Antibody Fv variants against bacteriocin aureocin A53

The target is bacteriocin aureocin A53 from Paenibacillus, or possibly one domain of it. Its site is mostly helical, combining the N-terminal helix with a stretch near the middle of the chain. Everything said here about structure and binding, including each outcome, is computed rather than measured.

Target sequence: MIAKIIAYIIKYGSKAWDVIKVAIGSAWSSFKAAWDAGVWKATQWLVERSVYVEIIYEALKAVFGDN

Starting antibody Fv: VH: QVQLVQSGAEVKKPGASVKVSCKASGYTFTEFFMHWVRQAPGQGLEWVGWIEPEEGITFYAQKFRGRVTMTRDTSISTAYMELSRLRSDDTAVYYCARMDDDKLGLAFDYWGRGTLVTVSS VL: QAVLTQPPSVSGAPGQRVTISCTGSSSKIRADDPVHWYQQLPGTAPKLLIYGNNKRPSGVPDRFSGSKSGTSASLAITGLQAEDEADYYCQSEEGNGLAVVFGGGTQLTVL

Predicted structure:
């Protein structure tokens, strides 16, 4: 799931971040800061906060996933 | 058990294209990124790019952008790498390698046996 | 493009300890980016040997170990055996990008 979140952000850019912001609320800015520091940092952020992984993935898939 | 079975060796002339396949088995193909790595004779490993197979999202090393296309067919669990406008310095063994989602940070836990592509005039 | 620098070759006698270094710049290879190691036996595909700086996959003997300090990583092989004669590659991500980078490789000879 984590690698797929990364792929969605790469493909959809700011539109993916709009979805993430809605999905996890105030935590999004911490995730965005980790992403801006590097993909490995964003991956570590998700590993350490595993409750967000499914929430973010399902939100991105619902908006951008294959229909 | 995880296996990555690659297509056979290819001999091409400069200016041609080649398409290498990598058939995955023993795991859910759409859950793991597939990477392509090449190795020229007597040389080191060179990363070419990756494909996320569920959505078909790709990312290529800058050296190959404009010449490489990575695709997949999820119905047969197969990834493809096509390299166009071949030059003699594209002669290499081309590997597919699976990225382990659990290891984080782009480690490659299973590799195909490689496909030799020879480009000669 | 980022470079991971490895010595071109190292050698050791059976039973000895050898180390292989892997060094990148802080601007391209970050101190907190993980380093992975691969063993490539002659005529074969690479095999994952160490991941996440210091973790061993199942089936890799504990005489192989990894470490990292800053932007410099090290693979150590103790109790050197003839079967360890191979090429060894480090791998990390390139700086702030999503690109994968390999070191130039190290040829280990067992004397």
């Amino acid at each position: 799931m984590i690698a797929k979140i990364i792929a969605y952000i790469i493909k959809y850019g700011s539109k993916a971040w709009d979805v993430i912001k809605v999905a996890i609320g105030s935590a999004w800015s911490s995730f965005k800061a980790a992403w801006d520091a590097g993909v490995w940092k964003a991956t570590q952020w998700l590993v350490e906060r595993s409750v967000y992984v499914e929430i973010i993935y399902e939100a991105l898939k619902a908006v951008f996933g294959d229909n | 058990q995880v296996q990555l079975v690659q297509s056979g060796a290819e001999v091409k002339k400069p200016g041609a294209s080649v398409k290498v396949s990598c058939k995955a088995s023993g795991y859910t193909f759409t859950e793991f990124f597939m990477h392509w790595v090449r190795q020229a004779p007597g040389q080191g490993l060179e990363w070419v790019g990756w494909i996320e197979p569920e959505e078909g999202i790709t990312f290529y090393a800058q050296k190959f952008r404009g010449r490489v296309t990575m695709t997949r067919d999820t119905s047969i669990s197969t990834a493809y790498m096509e390299l166009s406008r071949l030059r003699s310095d594209d002669t290499a063994v081309y590997y597919c390698a699976r990225m382990d989602d659990d290891k984080l940070g782009l480690a490659f836990d299973y590799w195909g046996r490689g496909t030799l592509v020879t480009v000669s005039s | 493009q980022a470079v991971l620098t490895q010595p071109p070759s190292v050698s050791g006698a059976p039973g000895q300890r050898v180390t292989i270094s892997c060094t990148g710049s802080s601007s391209k290879i970050r101190a907190d980016d993980p380093v992975h190691w691969y063993q490539q036996l002659p005529g074969t595909a690479p095999k994952l040997l160490i991941y996440g700086n210091n973790k061993r996959p199942s089936g890799v003997p504990d005489r192989f170990s990894g470490s990292k300090s800053g932007t410099s990583a090290s693979l150590a092989i103790t109790g050197l055996q003839a079967e360890d004669e191979a090429d060894y590659y480090c791998q990390s991500e390139e700086g702030n990008g999503l690109a994968v980078v390999f070191g130039g490789g190290t040829q280990l000879t067992v004397l």

Residues are numbered sequentially along each chain, not by an antibody scheme, and VH and VL mark the binder's heavy and light chains. In the starting model, CDR-H1 and CDR-H2 meet target A3, K4, A7, Y8, I10 and K11 on the N-terminal helix. VL reaches target I10, A37, V39, W40 and K41, while CDR-H3 touches both regions. Each step tests a mutation on the current lead, which at first is the starting design.

1. With VH F33Y, is the binder predicted to hold the target more firmly? No, less firmly. VH F33 in CDR-H1 rests against target A3. Tyrosine adds a hydroxyl to the ring, and the variant cannot be placed reliably on the target. The starting interface may have trouble accommodating that polar group, but there are no new contacts to confirm this. Phenylalanine stays.

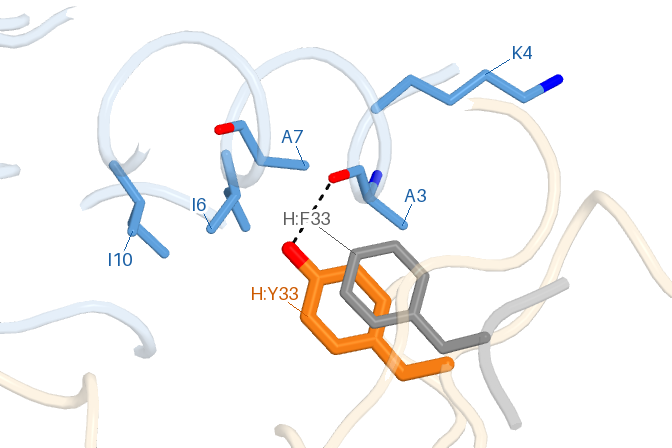
VH F33Y near target A3, K4, I6, A7 and I10, with the old side chain gray, the new one orange and target residues blue. Each close-up shows one of several predicted models, with close polar atoms joined by dashes; the text counts only contacts that most of the models share.

2. Does VL P34N cost us anything in predicted binding? Yes, some binding is lost. VL P34 in CDR-L1 lies against target W40, and with asparagine the model finds no convincing complex. A rigid, nonpolar proline plausibly suits the tryptophan's broad ring better than a polar amide does. The mutation is dropped.

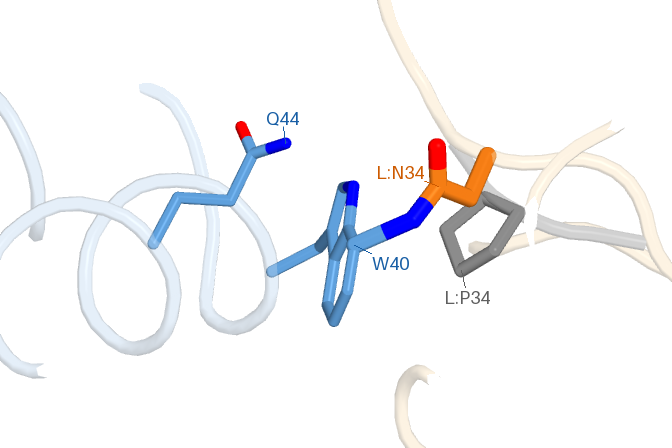
VL P34N with target W40 and Q44.

3. Does the VH E55K variant lose or gain predicted affinity relative to the current lead? It loses affinity. VH E55 in CDR-H2 leans on target Y8 and hydrogen-bonds to it. Lysine reverses the charge and cannot accept a hydrogen bond with its side chain, either of which may explain why the variant's placement is uncertain. Glutamate remains.

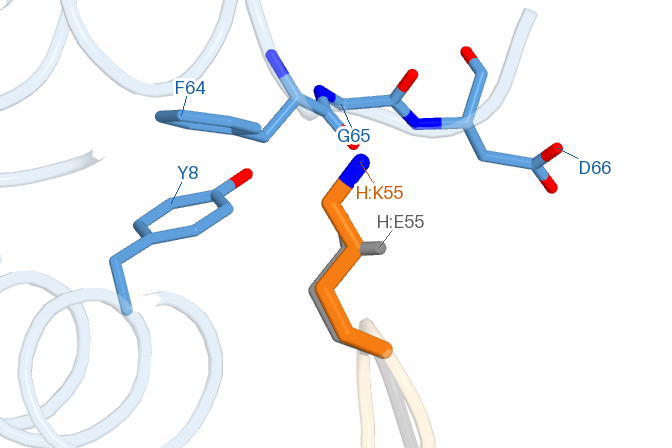
VH E55K laid onto the earlier design's pose, with target Y8, F64, G65 and D66.

4. Briefly, what does VL L98S do to modelled binding? It impairs it. VL L98 in CDR-L3 touches target I10 and V39, spanning the two parts of the site. The serine variant yields no dependable bound structure, probably because a short, polar side chain cannot cover these nonpolar residues. The starting design is still the current lead.

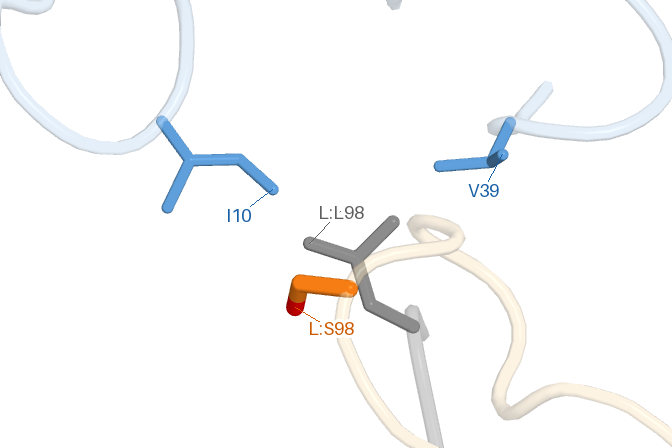
VL L98S with target I10 and V39.

5. Does VH D101Y affect how well the binder is predicted to bind? It doesn't appear to. VH D101 in CDR-H3 touches target A3, and tyrosine extends to target I6 too. VH L106 also meets target W40, and VL N96 forms a backbone-to-backbone hydrogen bond with target V39. However, VH T30 loses its backbone hydrogen bond to target K4, and VH E55 nears the similarly charged target D66. These changes may cancel, and the mutation is not kept.

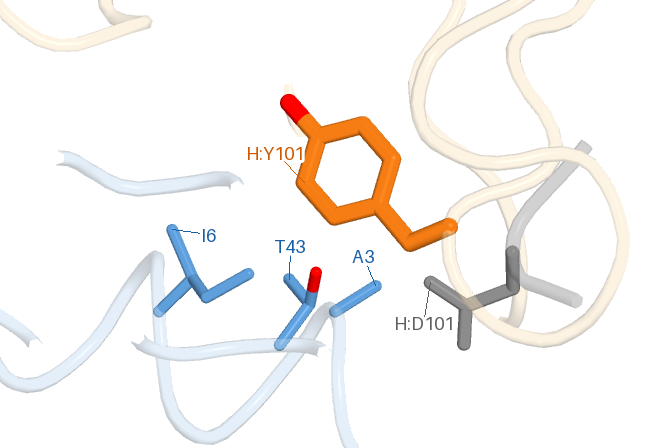
VH D101Y with target A3, I6 and T43, the old binder laid onto the new pose.

6. In which bin does the prediction put VH G105V: stronger binder, weaker binder or no change? Weaker binder. VH G105 in CDR-H3 only grazes target W40, and with valine no trustworthy arrangement emerges. There may be too little room for a branched side chain, or the loop may need glycine's backbone freedom. Glycine stays.

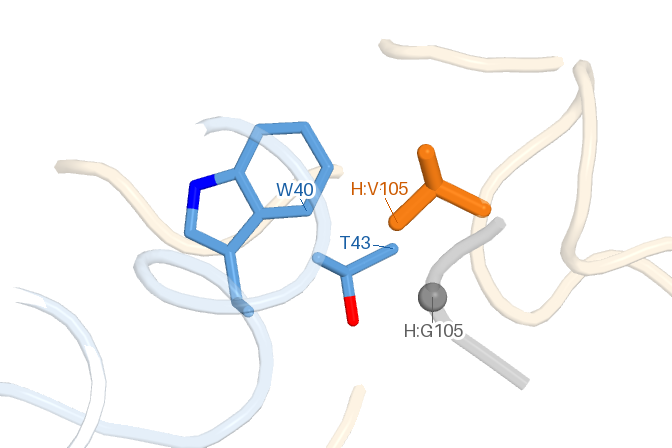
VH G105V with target W40 and T43.

7. Given VH D101I, would the modelled binder hold on more firmly? Yes, far more firmly. Isoleucine keeps the contact with target A3, and its backbone hydrogen-bonds to target T43. Elsewhere, VH F33 gains target I6, VH L106 gains target W40, and VH E55 hydrogen-bonds to target Y57. Tyrosine also removes the charge here but brings no benefit, so the compact, nonpolar shape of isoleucine probably matters. This variant becomes the current lead.

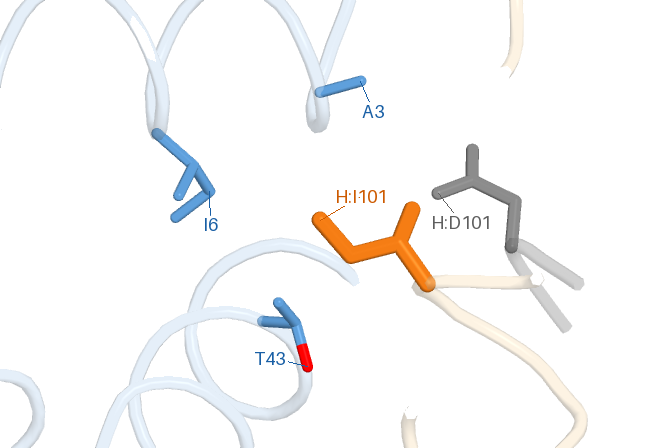
VH D101I with target A3, I6 and T43, the old binder laid onto the new pose.

8. Is there a predicted cost to VH L106W? Yes, a large loss of binding. In the current lead, VH L106 of CDR-H3 nestles against target V39 and W40. Tryptophan is also hydrophobic, yet the variant has no reliable position on the target, which suggests that its rings are too bulky for this space. Leucine is retained.

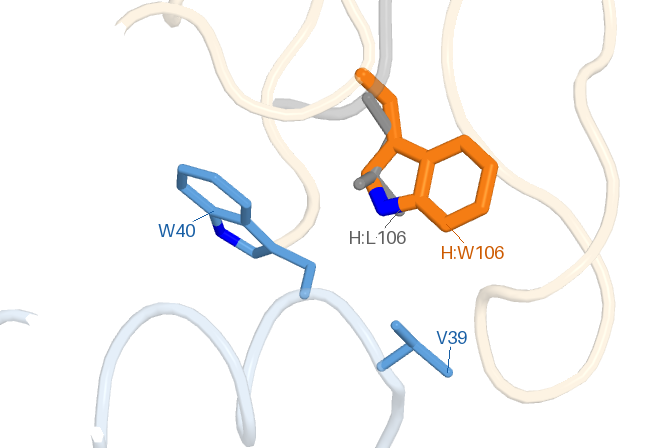
VH L106W with target V39 and W40.

9. Relative to the current lead, does VH D102E lose or gain computed affinity? Neither. VH D102 in CDR-H3 brushes target W40, Q44 and V47, while the longer glutamate reaches target I2. That gain may be offset as VH I101 loses its hydrogen bond to target T43 and VH L106 its packing against target W40. The current lead is unchanged.

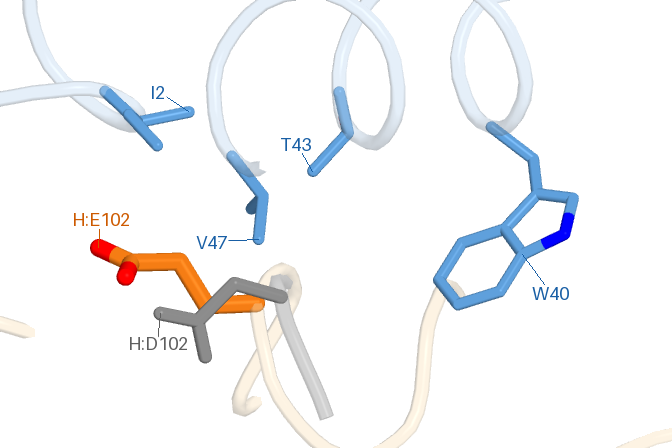
VH D102E with target I2, W40, T43 and V47.

10. Does VH E55D alter expected binding? Apparently not. VH E55 lies against target K4 and Y8 and hydrogen-bonds to target Y8 and Y57. The shorter aspartate preserves the interactions with target Y8 and trades the others for a salt bridge to target K61. Read alongside the lysine in step 3, this suggests that an acidic group matters more than its reach. Glutamate stays.

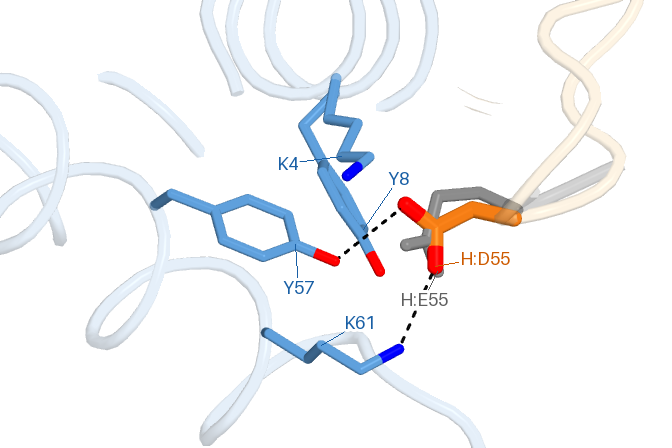
VH E55D with target K4, Y8, Y57 and K61.

11. Stronger binder, weaker binder or no change: which is predicted for VL E93M? Stronger binder. VL E93 in CDR-L3 touches target V39, whereas methionine has no consistent contact with the target, so the contacts do not explain the gain. Removing a charge beside a nonpolar patch might help in this particular background. The mutation joins VH D101I in the current lead.

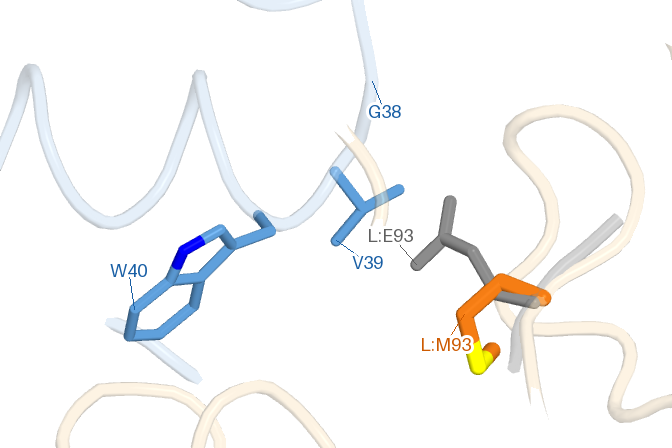
VL E93M with target G38, V39 and W40.

12. With VH D102E added to this lead, is a firmer hold expected? No, about as firm as before. VH D102 skims target I2, W40 and V47. Glutamate makes fuller contact with target I2 and hydrogen-bonds through its backbone to target Q44, while VH E52 loses its packing against target K4. As in step 9, either acid seems acceptable, and aspartate remains.

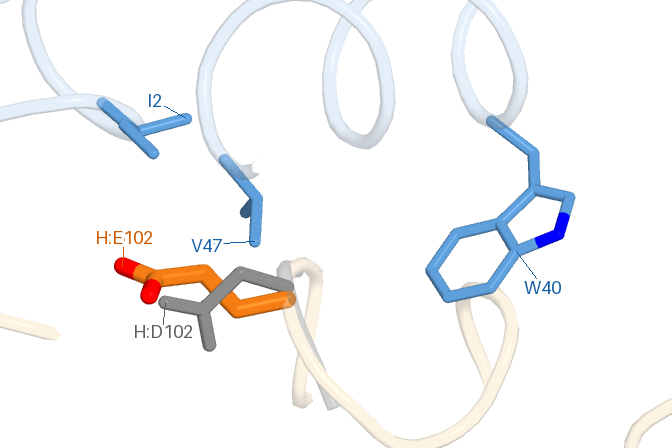
VH D102E with target I2, W40 and V47.

13. Does VH F59L cost any modelled binding? No cost; binding holds. VH F59 in CDR-H2 rests on target I10, and the smaller leucine makes no lasting contact with the target. The ring seems dispensable, perhaps because other binder residues also cover target I10. The mutation is not carried forward.

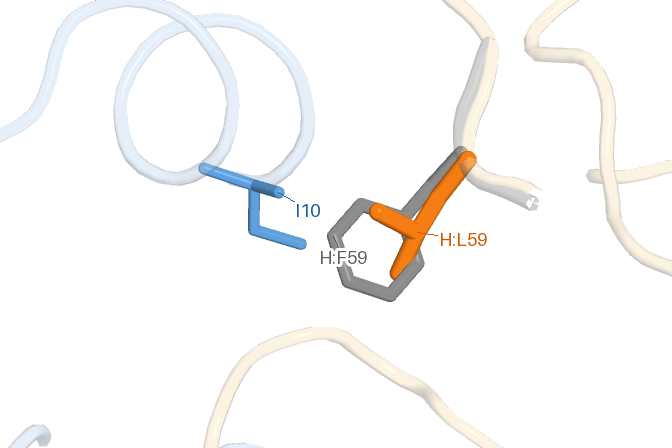
VH F59L with target I10.

14. Is VL D32S predicted to lose or gain affinity? Neither gain nor loss. VL D32 in CDR-L1 lies against target K41. Serine keeps that contact and hydrogen-bonds to the backbone of target A37, while VL R30 loses its own bond there. One polar contact appears to stand in for another, and the negative charge seems unnecessary. The current lead stands.

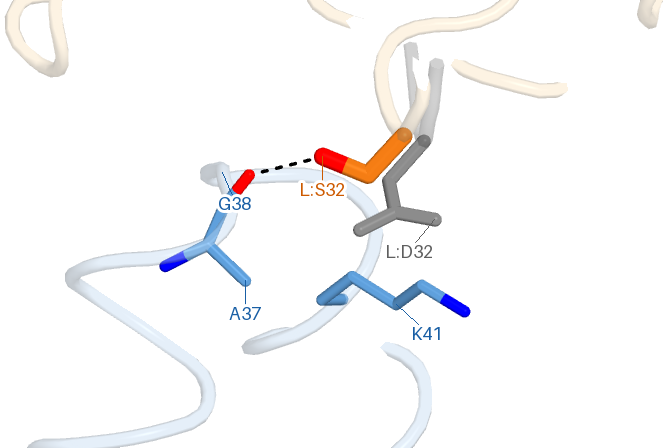
VL D32S with target A37, G38 and K41.

15. On the current lead, does VH F33Y affect predicted binding? It doesn't seem to. VH F33 now touches target A3, I6 and A7. Tyrosine packs only against target A3 but hydrogen-bonds to the backbone of target A3 and A7. VH D102 gains target I2, while VH E52 loses its packing against target K4 and VH I101 its bond to target T43. The contrast with step 1 suggests that tolerance of the hydroxyl depends on the surrounding interface. Phenylalanine stays.

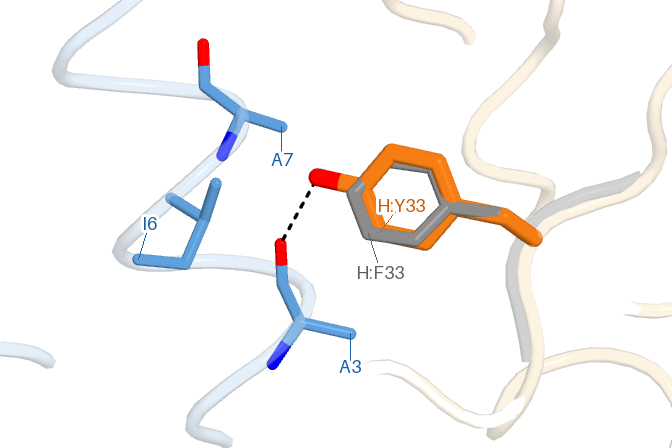
VH F33Y with target A3, I6 and A7.

16. How does the prediction sort VL G97T: stronger binder, weaker binder or no change? Stronger binder. VL G97 in CDR-L3 hardly reaches target I10, but threonine settles against it, plausibly through its methyl group. VH F59 loses its own contact with target I10, which step 13 suggests is affordable. This variant becomes the current lead.

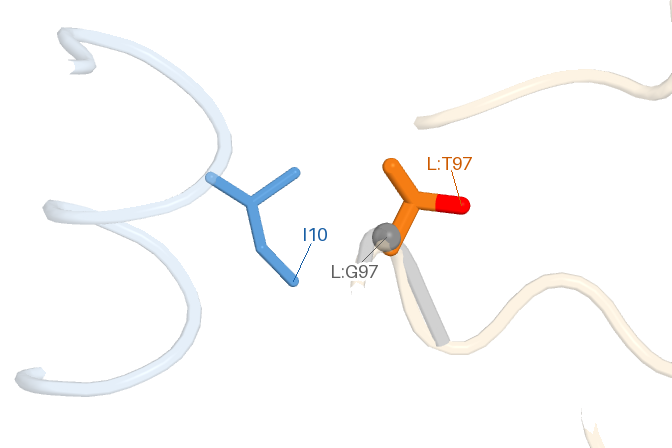
VL G97T with target I10.

17. Would VH K103V give the binder a firmer predicted hold? No, much the same as before. Lysine and valine alike make only glancing contact with target W40 from this CDR-H3 position. With so little engagement, the change in charge and shape probably has little to act on. Lysine is retained.

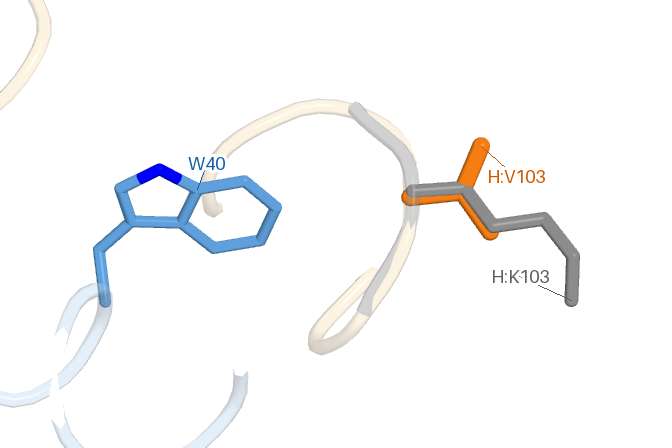
VH K103V with target W40.

18. Does the reversion VL M93E cost us any computed binding? No, binding holds. Where methionine has no regular contact, glutamate touches target G38 and V39 and hydrogen-bonds to the backbone of target V39 and W40. VL R30 exchanges a hydrogen bond to the backbone of target D36 for packing against target A37, and VL T97 loses target I10. These shifts may balance, so methionine's advantage in step 11 appears to depend on context. The current lead keeps methionine.

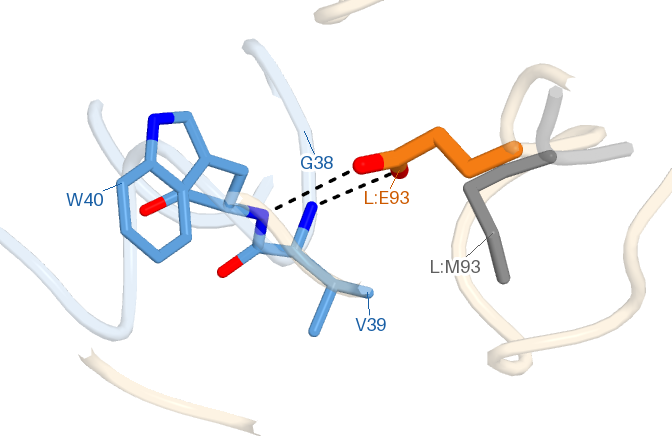
VL M93E with target G38, V39 and W40.

The best design overall carries VH D101I and VL E93M/G97T. It is predicted to bind far better than the start, and its interface is modelled with confidence.

Final design: VH: QVQLVQSGAEVKKPGASVKVSCKASGYTFTEFFMHWVRQAPGQGLEWVGWIEPEEGITFYAQKFRGRVTMTRDTSISTAYMELSRLRSDDTAVYYCARMDIDKLGLAFDYWGRGTLVTVSS VL: QAVLTQPPSVSGAPGQRVTISCTGSSSKIRADDPVHWYQQLPGTAPKLLIYGNNKRPSGVPDRFSGSKSGTSASLAITGLQAEDEADYYCQSMEGNTLAVVFGGGTQLTVL

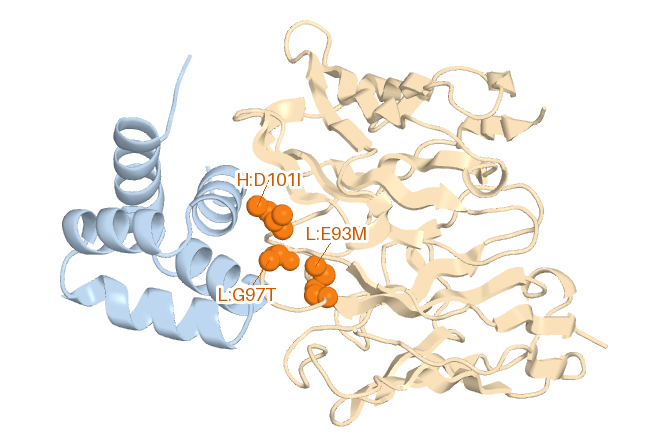
The whole final complex, with the target pale blue, the binder pale orange and the side chains of VH D101I and VL E93M/G97T as orange spheres.

The predictions favor a binder that covers the nonpolar parts of this site with closely fitting side chains. On the target's N-terminal helix, that means isoleucine at VH 101 against target I2 and A3, and phenylalanine at VH 33 against target A3, I6 and A7. Target I10 is served by threonine at VL 97 and leucine at VL 98, which also bridges to target V39. Target W40 is best met by proline at VL 34 and leucine at VH 106, with glycine at VH 105. VH W50, VH I57 and VL N96 add further packing, though no step tests them.

Among polar contacts, the predictions favor an acid of either length at VH 55, hydrogen-bonded to target Y8. They tolerate the substitutions tried at VH 59, 102 and 103 and at VL 32. Methionine at VL 93 helps in one background and is neutral in another, while tyrosine at VH 33 is neutral at best. They disfavor lysine at VH 55, polar replacements at VL 34 and 98, and added bulk at VH 105 and 106 beside target W40.